# A nanobody against a ribbon-helix-helix protein

The surface we are looking at is mostly helical, with acidic, polar and hydrophobic side chains close together, bordered by a loop and a strand. It belongs to a ribbon-helix-helix domain-containing protein from Rhodospirillales, and the binder covering it is a nanobody.

Here is the target: MLKIVCGEKPLSHRFQNIQSRLQSRNVTICGHRTSLRLEGDVWSALEEICIRENKSVHAVCELIEERRVGSSRTAAVRAYILTYFRAAASESGHVQAGHGSMKQVKNQAPASDQTCVNTEIRVNL

And here is the starting binder: EVQLVESGGGVVQPGGSLRLSCVASRITIKDLAMAWYRQTPGNQRDWLATILSNGAIRYADSVKGRFTVSRDNAKNTVYLQMNSLRPEDTALYYCRDMLYDYWGQGTLVTVSS

A model of the two together, with the target as the first chain:
């Protein structure tokens, strides 16, 4: 349980609600319309940054593009988003989110999560 | 041309409720992040609430628990349900598309006794 290998009720909202299907959307960067293909929860994380920074998606993507070196545009966007939220992480925030509850159960067995069920890992916080 | 048209504003007593609507045309709002803002004269627009593209909802602390955002994809409409209204909620209310940055013209809400 895995993991292969599975999910559990305490984790269901953390794993089962991840929107990982790719979605393409047009953005304008430096006056040029381009298409970005990002997972649904990556789009939502970008939108939260836009709210916090009082900027459009276009403006944030343009700032990321100005600093992009040696990677694809989508990789740069994902890396920026990850870094943005990790910079705000705190020990109390991890506790409030229930982090640390995935430690091995008794021995590492099985199992209980128990292969088989439809499972996931929370990554957008 | 893309248009966002807010409606449902009006005059209400403190403690009352209103439901605002934002109807979109020439843009499909399914899976778009849509937000509500408000503005009082002489001040910047304040963010109130957003329904994110993945369906998650965020609220400003000033309205959390009193306002609820929802979306009806069949009508291409976003709603703001406002309960327990206070005089300080008096403002011009706007909806906004977060991806393409379109705004409506606003609808006026007045809360006075």
């Amino acid at each position: 349980m895995l993991k292969i290998v599975c999910g559990e009720k305490p984790l269901s909202h953390r794993f089962q609600n991840i929107q990982s299907r790719l979605q393409s959307r047009n953005v304008t960067i430096c006056g040029h319309r381009t298409s970005l293909r990002l997972e649904g929860d990556v789009w939502s994380a970008l939108e939260e940054i836009c709210i916090r920074e009082n900027k459009s998606v276009h403006a944030v993507c343009e700032l990321i593009e100005e600093r992009r070196v040696g990677s694809s545009r989508t990789a740069a966007v994902r890396a920026y988003i990850l870094t943005y939220f990790r910079a705000a992480a705190s020990e109390s925030g991890h506790v409030q989110a229930g982090h640390g509850s995935m430690k091995q159960v008794k021995n590492q067995a099985p199992a209980s999560d128990q292969t088989c069920v439809n499972t996931e890992i929370r990554v957008n916080l | 041309e893309v248009q966002l048209v807010e409606s449902g504003g009006g005059v209400v007593q403190p403690g009352g409720s209103l439901r605002l609507s934002c109807v979109a045309s020439r843009i499909t709002i399914k899976d778009l992040a849509m937000a509500w803002y408000r503005q009082t004269p002489g001040n910047q627009r304040d963010w109130l609430a957003t329904i994110l593209s993945n369906g998650a909802i965020r609220y400003a602390d000033s309205v959390k628990g009193r306002f609820t955002v929802s979306r009806d994809n069949a009508k291409n409409t976003v709603y703001l349900q406002m309960n327990s209204l206070r005089p300080e909620d008096t403002a011009l209310y706007y909806c906004r598309d977060m991806l393409y940055d379109y705004w409506g013209q606003g609808t006026l809400v007045t809360v006075s006794s």

Residues are numbered sequentially along each chain, without an antibody numbering scheme. Every structure and every effect on binding comes from computational prediction, not measurement. We compare each variant with the reference, meaning the best design so far.

## CDR2 and CDR1, on the helix and strand

We begin with L52→V, which makes the binder far less sticky toward the target in the prediction. The binder's L52 lies against target S44, E47 and E48. With valine, the model cannot place the binder reliably, so we have no new contacts to inspect. Leucine's length and shape may be what this stretch of helix needs.

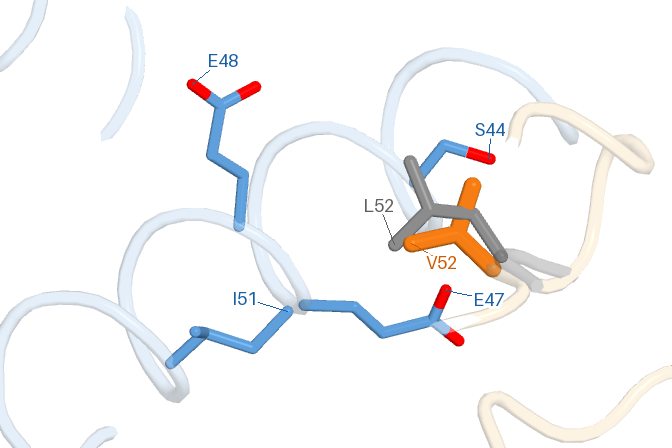
L52→V beside target S44, E47, E48 and I51, with the old side chain gray, the new one orange and target residues blue. Dashes in these pictures mark polar contacts in a single prediction; the text follows the consensus of the predictions, so the two can differ.

D31→G, in CDR1, leaves predicted affinity about level. The binder's residue hydrogen-bonds to target R25 through its backbone, which glycine does too. We keep the aspartate.

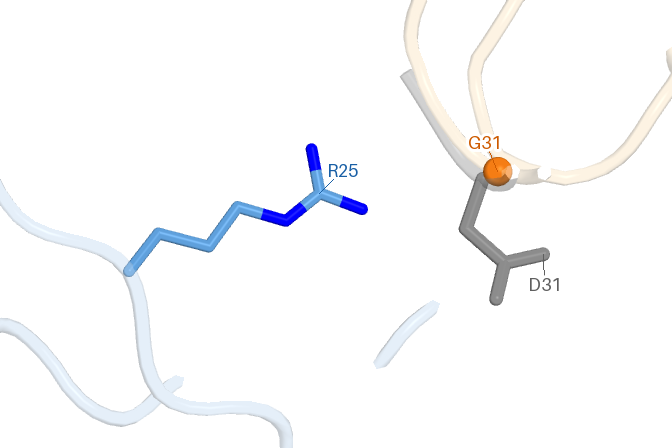
D31→G beside target R25.

## CDR3, between strand and helix

Carrying L99→Y, the binder is predicted to be stronger than the reference. Leucine touches target R25 and V57, and its backbone bonds to target H58. Tyrosine preserves all that, reaches target E47 and adds hydrogen bonds to R25 and E47, plausibly because its hydroxyl can both donate and accept. Elsewhere, binder R96 gains a hydrogen bond to target N54, and binder M98 pairs its backbone with that of target V57. This becomes our reference.

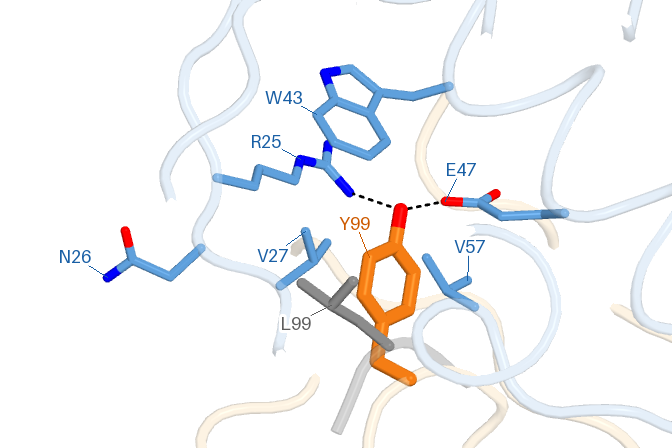
L99→Y among target R25, W43, E47 and V57.

Y99→F renders the modelled binder less sticky. The ring still meets target R25 and V57 and touches W43, but without the hydroxyl the bonds to R25 and E47 disappear. That suggests polar bonding matters more here than an aromatic surface.

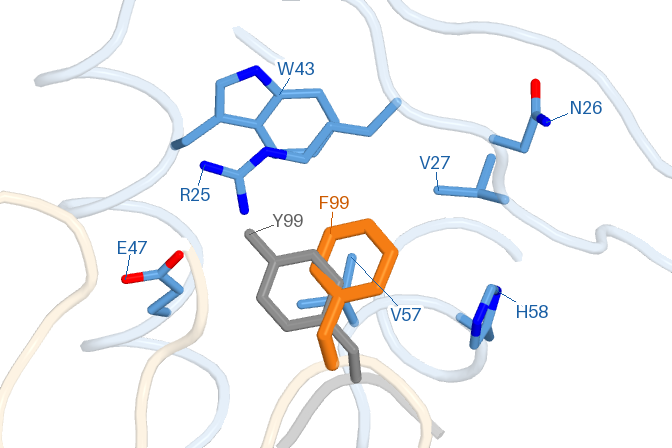
Y99→F among target R25, W43, E47, V57 and H58.

## CDR2, along the helix

The variant T50→V brings a predicted gain in affinity. Both residues rest against target I51, so the contact itself is unchanged. Valine has nearly threonine's shape, with a methyl in place of the hydroxyl, and likely makes a better neighbour for a hydrophobic isoleucine. The reference now carries T50→V/L99→Y.

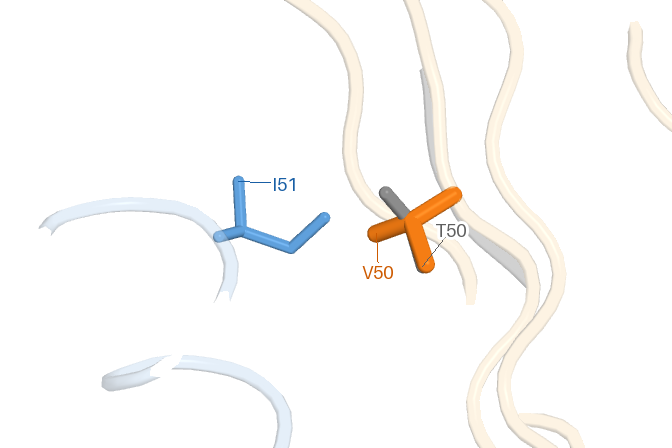
T50→V beside target I51.

With S53→R, the binder is expected to be far weaker than the reference. The binder's serine hydrogen-bonds to target R25, S44 and E47, while the arginine variant has no dependable bound arrangement. I would infer that a long side chain cannot reproduce this compact network, and its positive charge may also sit badly near R25.

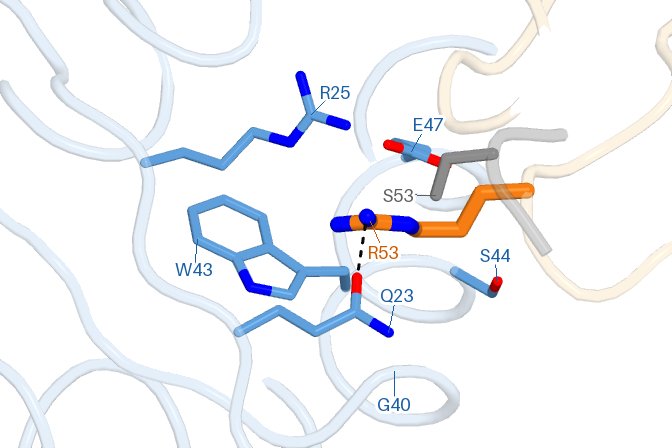
S53→R among target R25, W43, S44 and E47.

## CDR3, at the target's loop

D101→Q makes the binder much less sticky in the model. Glutamine touches target S56, just as aspartate does. Farther away, binder Y99 gains a bond to the backbone of target N26, but binder L52 loses target E48, and binder M98 loses both target C50 and its backbone pairing with V57. The negative charge may matter near target K55, although no salt bridge is seen.

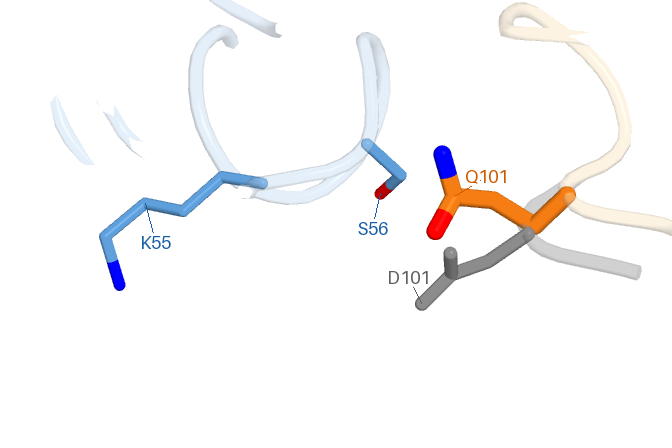
D101→Q beside target K55 and S56.

## CDR1, facing strand and helix

For D31→E, the prediction is roughly unchanged affinity. The backbone bond to target R25 persists, as it does with glycine, so this side chain seems to contribute little. Aspartate stays.

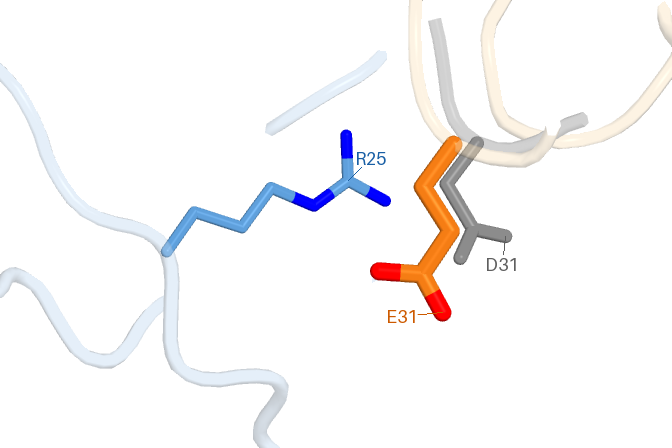
D31→E beside target R25.

Carrying A33→S, the binder is expected to be far weaker than the reference. Alanine sits against target E47, and serine adds a hydrogen bond to it. Binder Y99 also picks up the backbone of target N26. Yet the backbone bond from binder S53 to E47 goes, as do the bonds from binder R96 to target N54 and from binder M98 to target V57. A new hydrogen bond can apparently unsettle more than it adds.

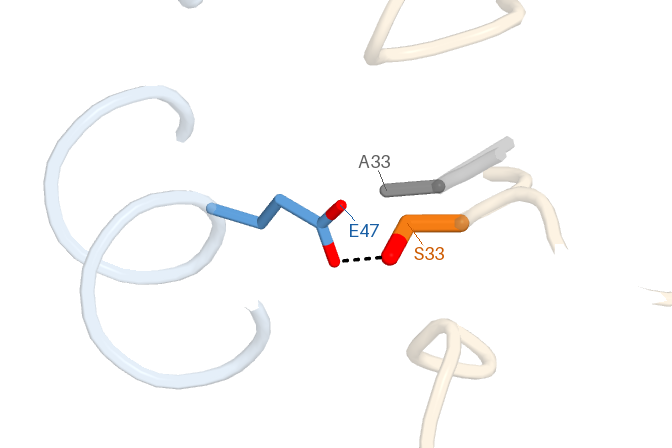
A33→S beside target E47.

## The base of CDR3

R96→E renders the binder far less sticky by prediction. Arginine hydrogen-bonds to target N54, whereas glutamate finds no lasting partner on the target. Binder M98 shifts too, gaining target E47 while losing C50 and the V57 backbone, and binder L52 loses target S44. Arginine's reach and donor groups may help hold CDR3 in position.

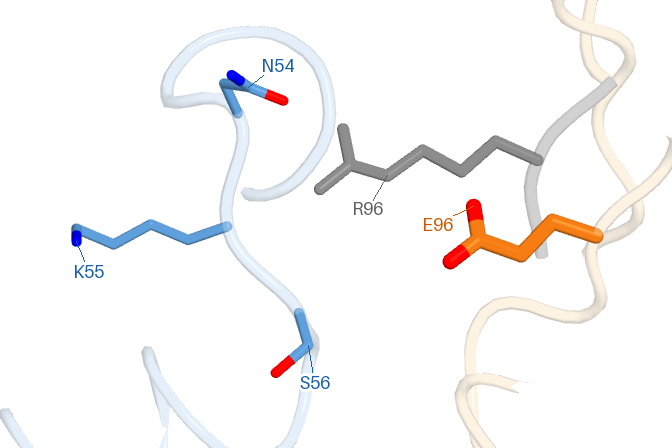
R96→E near target N54, K55 and S56.

## CDR2, against the acidic face

The variant L52→I gives a predicted loss of affinity. In the reference, leucine touches target S44 and E48; isoleucine touches S44 and E47. The binder's nearby N54 loses its hydrogen bond to target D41, along with its backbone bond and close fit to S44. Isoleucine and valine both branch next to the backbone, which may be a poor shape for this position.

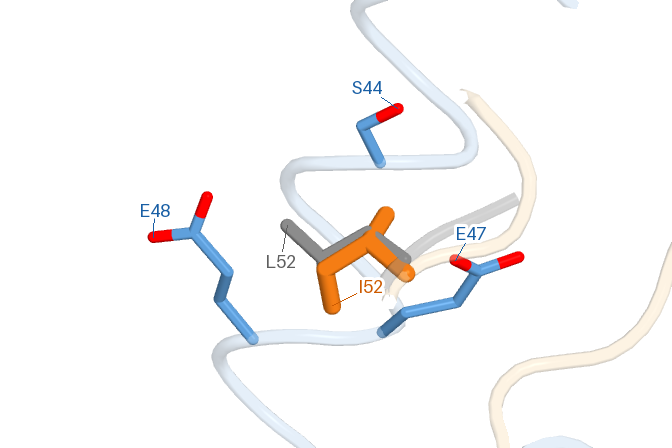
L52→I beside target S44, E47 and E48.

## CDR3, beside the strand

With Y99→Q, the binder is predicted to hold the target about as well as the reference does. Glutamine gives up tyrosine's contacts with target W43 and E47. It retains the hydrogen bond to target R25, the contact with V57 and the backbone bond to H58, and it adds a bond to the backbone of N26.

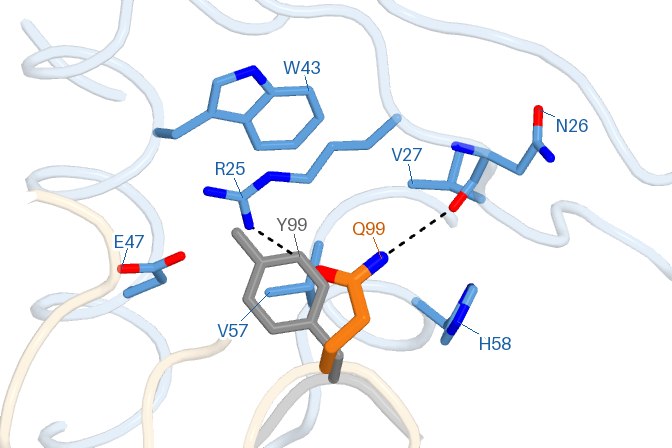
Y99→Q among target R25, N26, W43, E47, V57 and H58.

Y99→S likewise makes the modelled binder hardly more or less sticky. Of tyrosine's contacts, only the hydrogen bond to target R25 survives. Tyrosine, glutamine and serine all make that bond, and leucine and phenylalanine do not, so it looks like the feature that counts. We retain tyrosine.

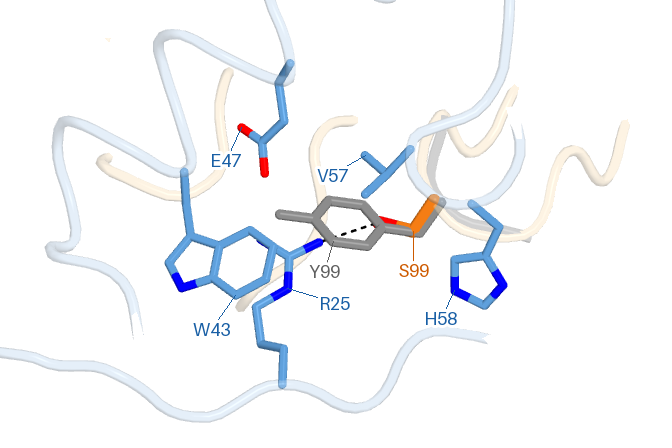
Y99→S among target R25, W43, E47, V57 and H58.

## The CDR2 tip

For S53→F, we see a predicted drop in affinity. The ring settles against target Q23, R25, G40 and W43, and the backbone bond to E47 remains, but serine's side-chain bonds to R25, S44 and E47 are gone. Added surface apparently fails to repay them. As with arginine, a large residue does less well here than a small hydroxyl.

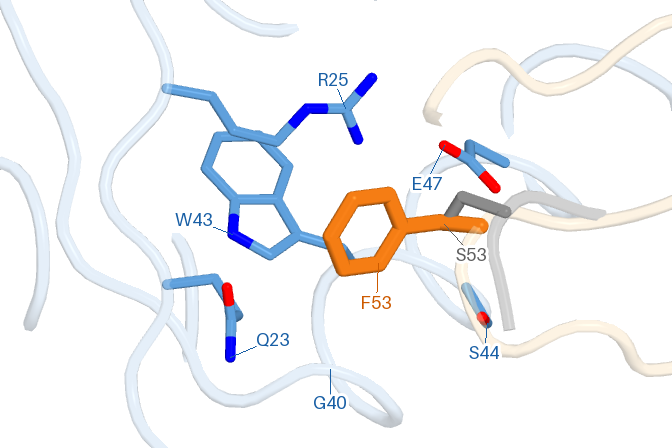
S53→F among target Q23, R25, G40, W43, S44 and E47.

## The flanks of CDR3

Carrying R96→D, the binder is computed to be weaker than the reference. Like glutamate, aspartate loses the bond to target N54 and makes no stable contact of its own. Binder M98 gains target E47, while binder Y100 and D101 lose target H58 and S56, respectively. Both acids remove a donor and reverse the charge, and we cannot separate those effects.

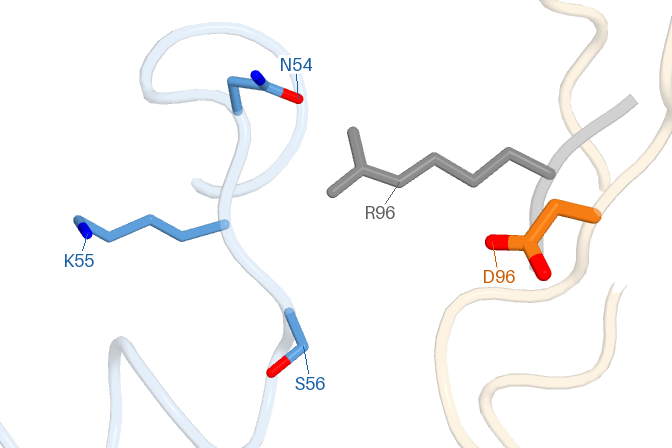
R96→D near target N54, K55 and S56.

D101→H leaves the binder far less sticky in the prediction. Histidine keeps the contact with target S56 and adds a hydrogen bond, but binder L52 loses target E48 and binder Y100 loses target H58. The local contacts do not explain so large a drop. As with glutamine, aspartate's charge or compact size may be what is missed.

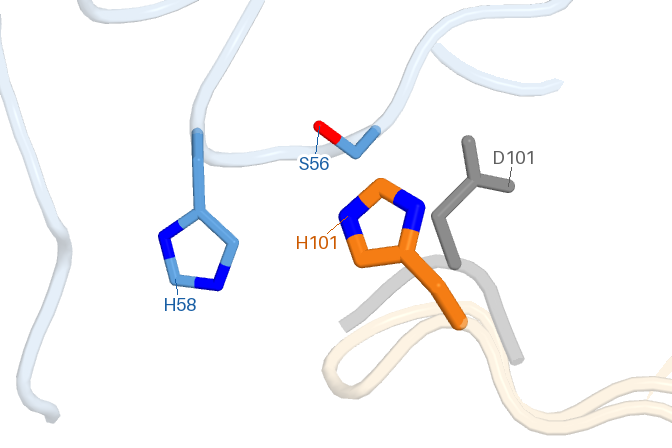
D101→H beside target S56 and H58.

## The whole interface

The best design carries T50→V/L99→Y. Its predicted binding is far better than that of the starting nanobody, though the modelled interface earns only moderate confidence.

Its sequence is: EVQLVESGGGVVQPGGSLRLSCVASRITIKDLAMAWYRQTPGNQRDWLAVILSNGAIRYADSVKGRFTVSRDNAKNTVYLQMNSLRPEDTALYYCRDMYYDYWGQGTLVTVSS

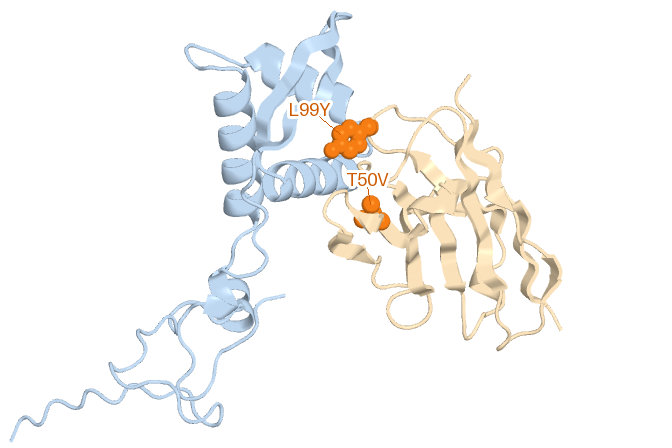
The final complex, with the target pale blue, the binder pale orange and the side chains changed by T50→V/L99→Y as orange spheres.

So what does this target want? Around its I51 and C50, the predictions favor hydrophobic cover, supplied by binder V50, W47 and M98. At binder position 99 they favor a polar group that bonds to target R25, whether from tyrosine, glutamine or serine. Along the helix, they favor a close fit from binder A33 and L52 and a small hydrogen-bonding serine at 53. The binder's N54 bonds to target D41 and S44, and its R58 forms a salt bridge with target E48, though neither is varied here. At the target's loop, the preferred binder residues are R96 and D101, while position 31 is tolerant, apparently because it works through its backbone.

The predictions argue against a hydroxyl at binder position 33 or 50, branching next to the backbone at 52, bulk at 53, an acid at 96, a purely hydrophobic side chain at 99, and giving up the aspartate at 101. Above all, they favor an added contact only when the surrounding network survives it.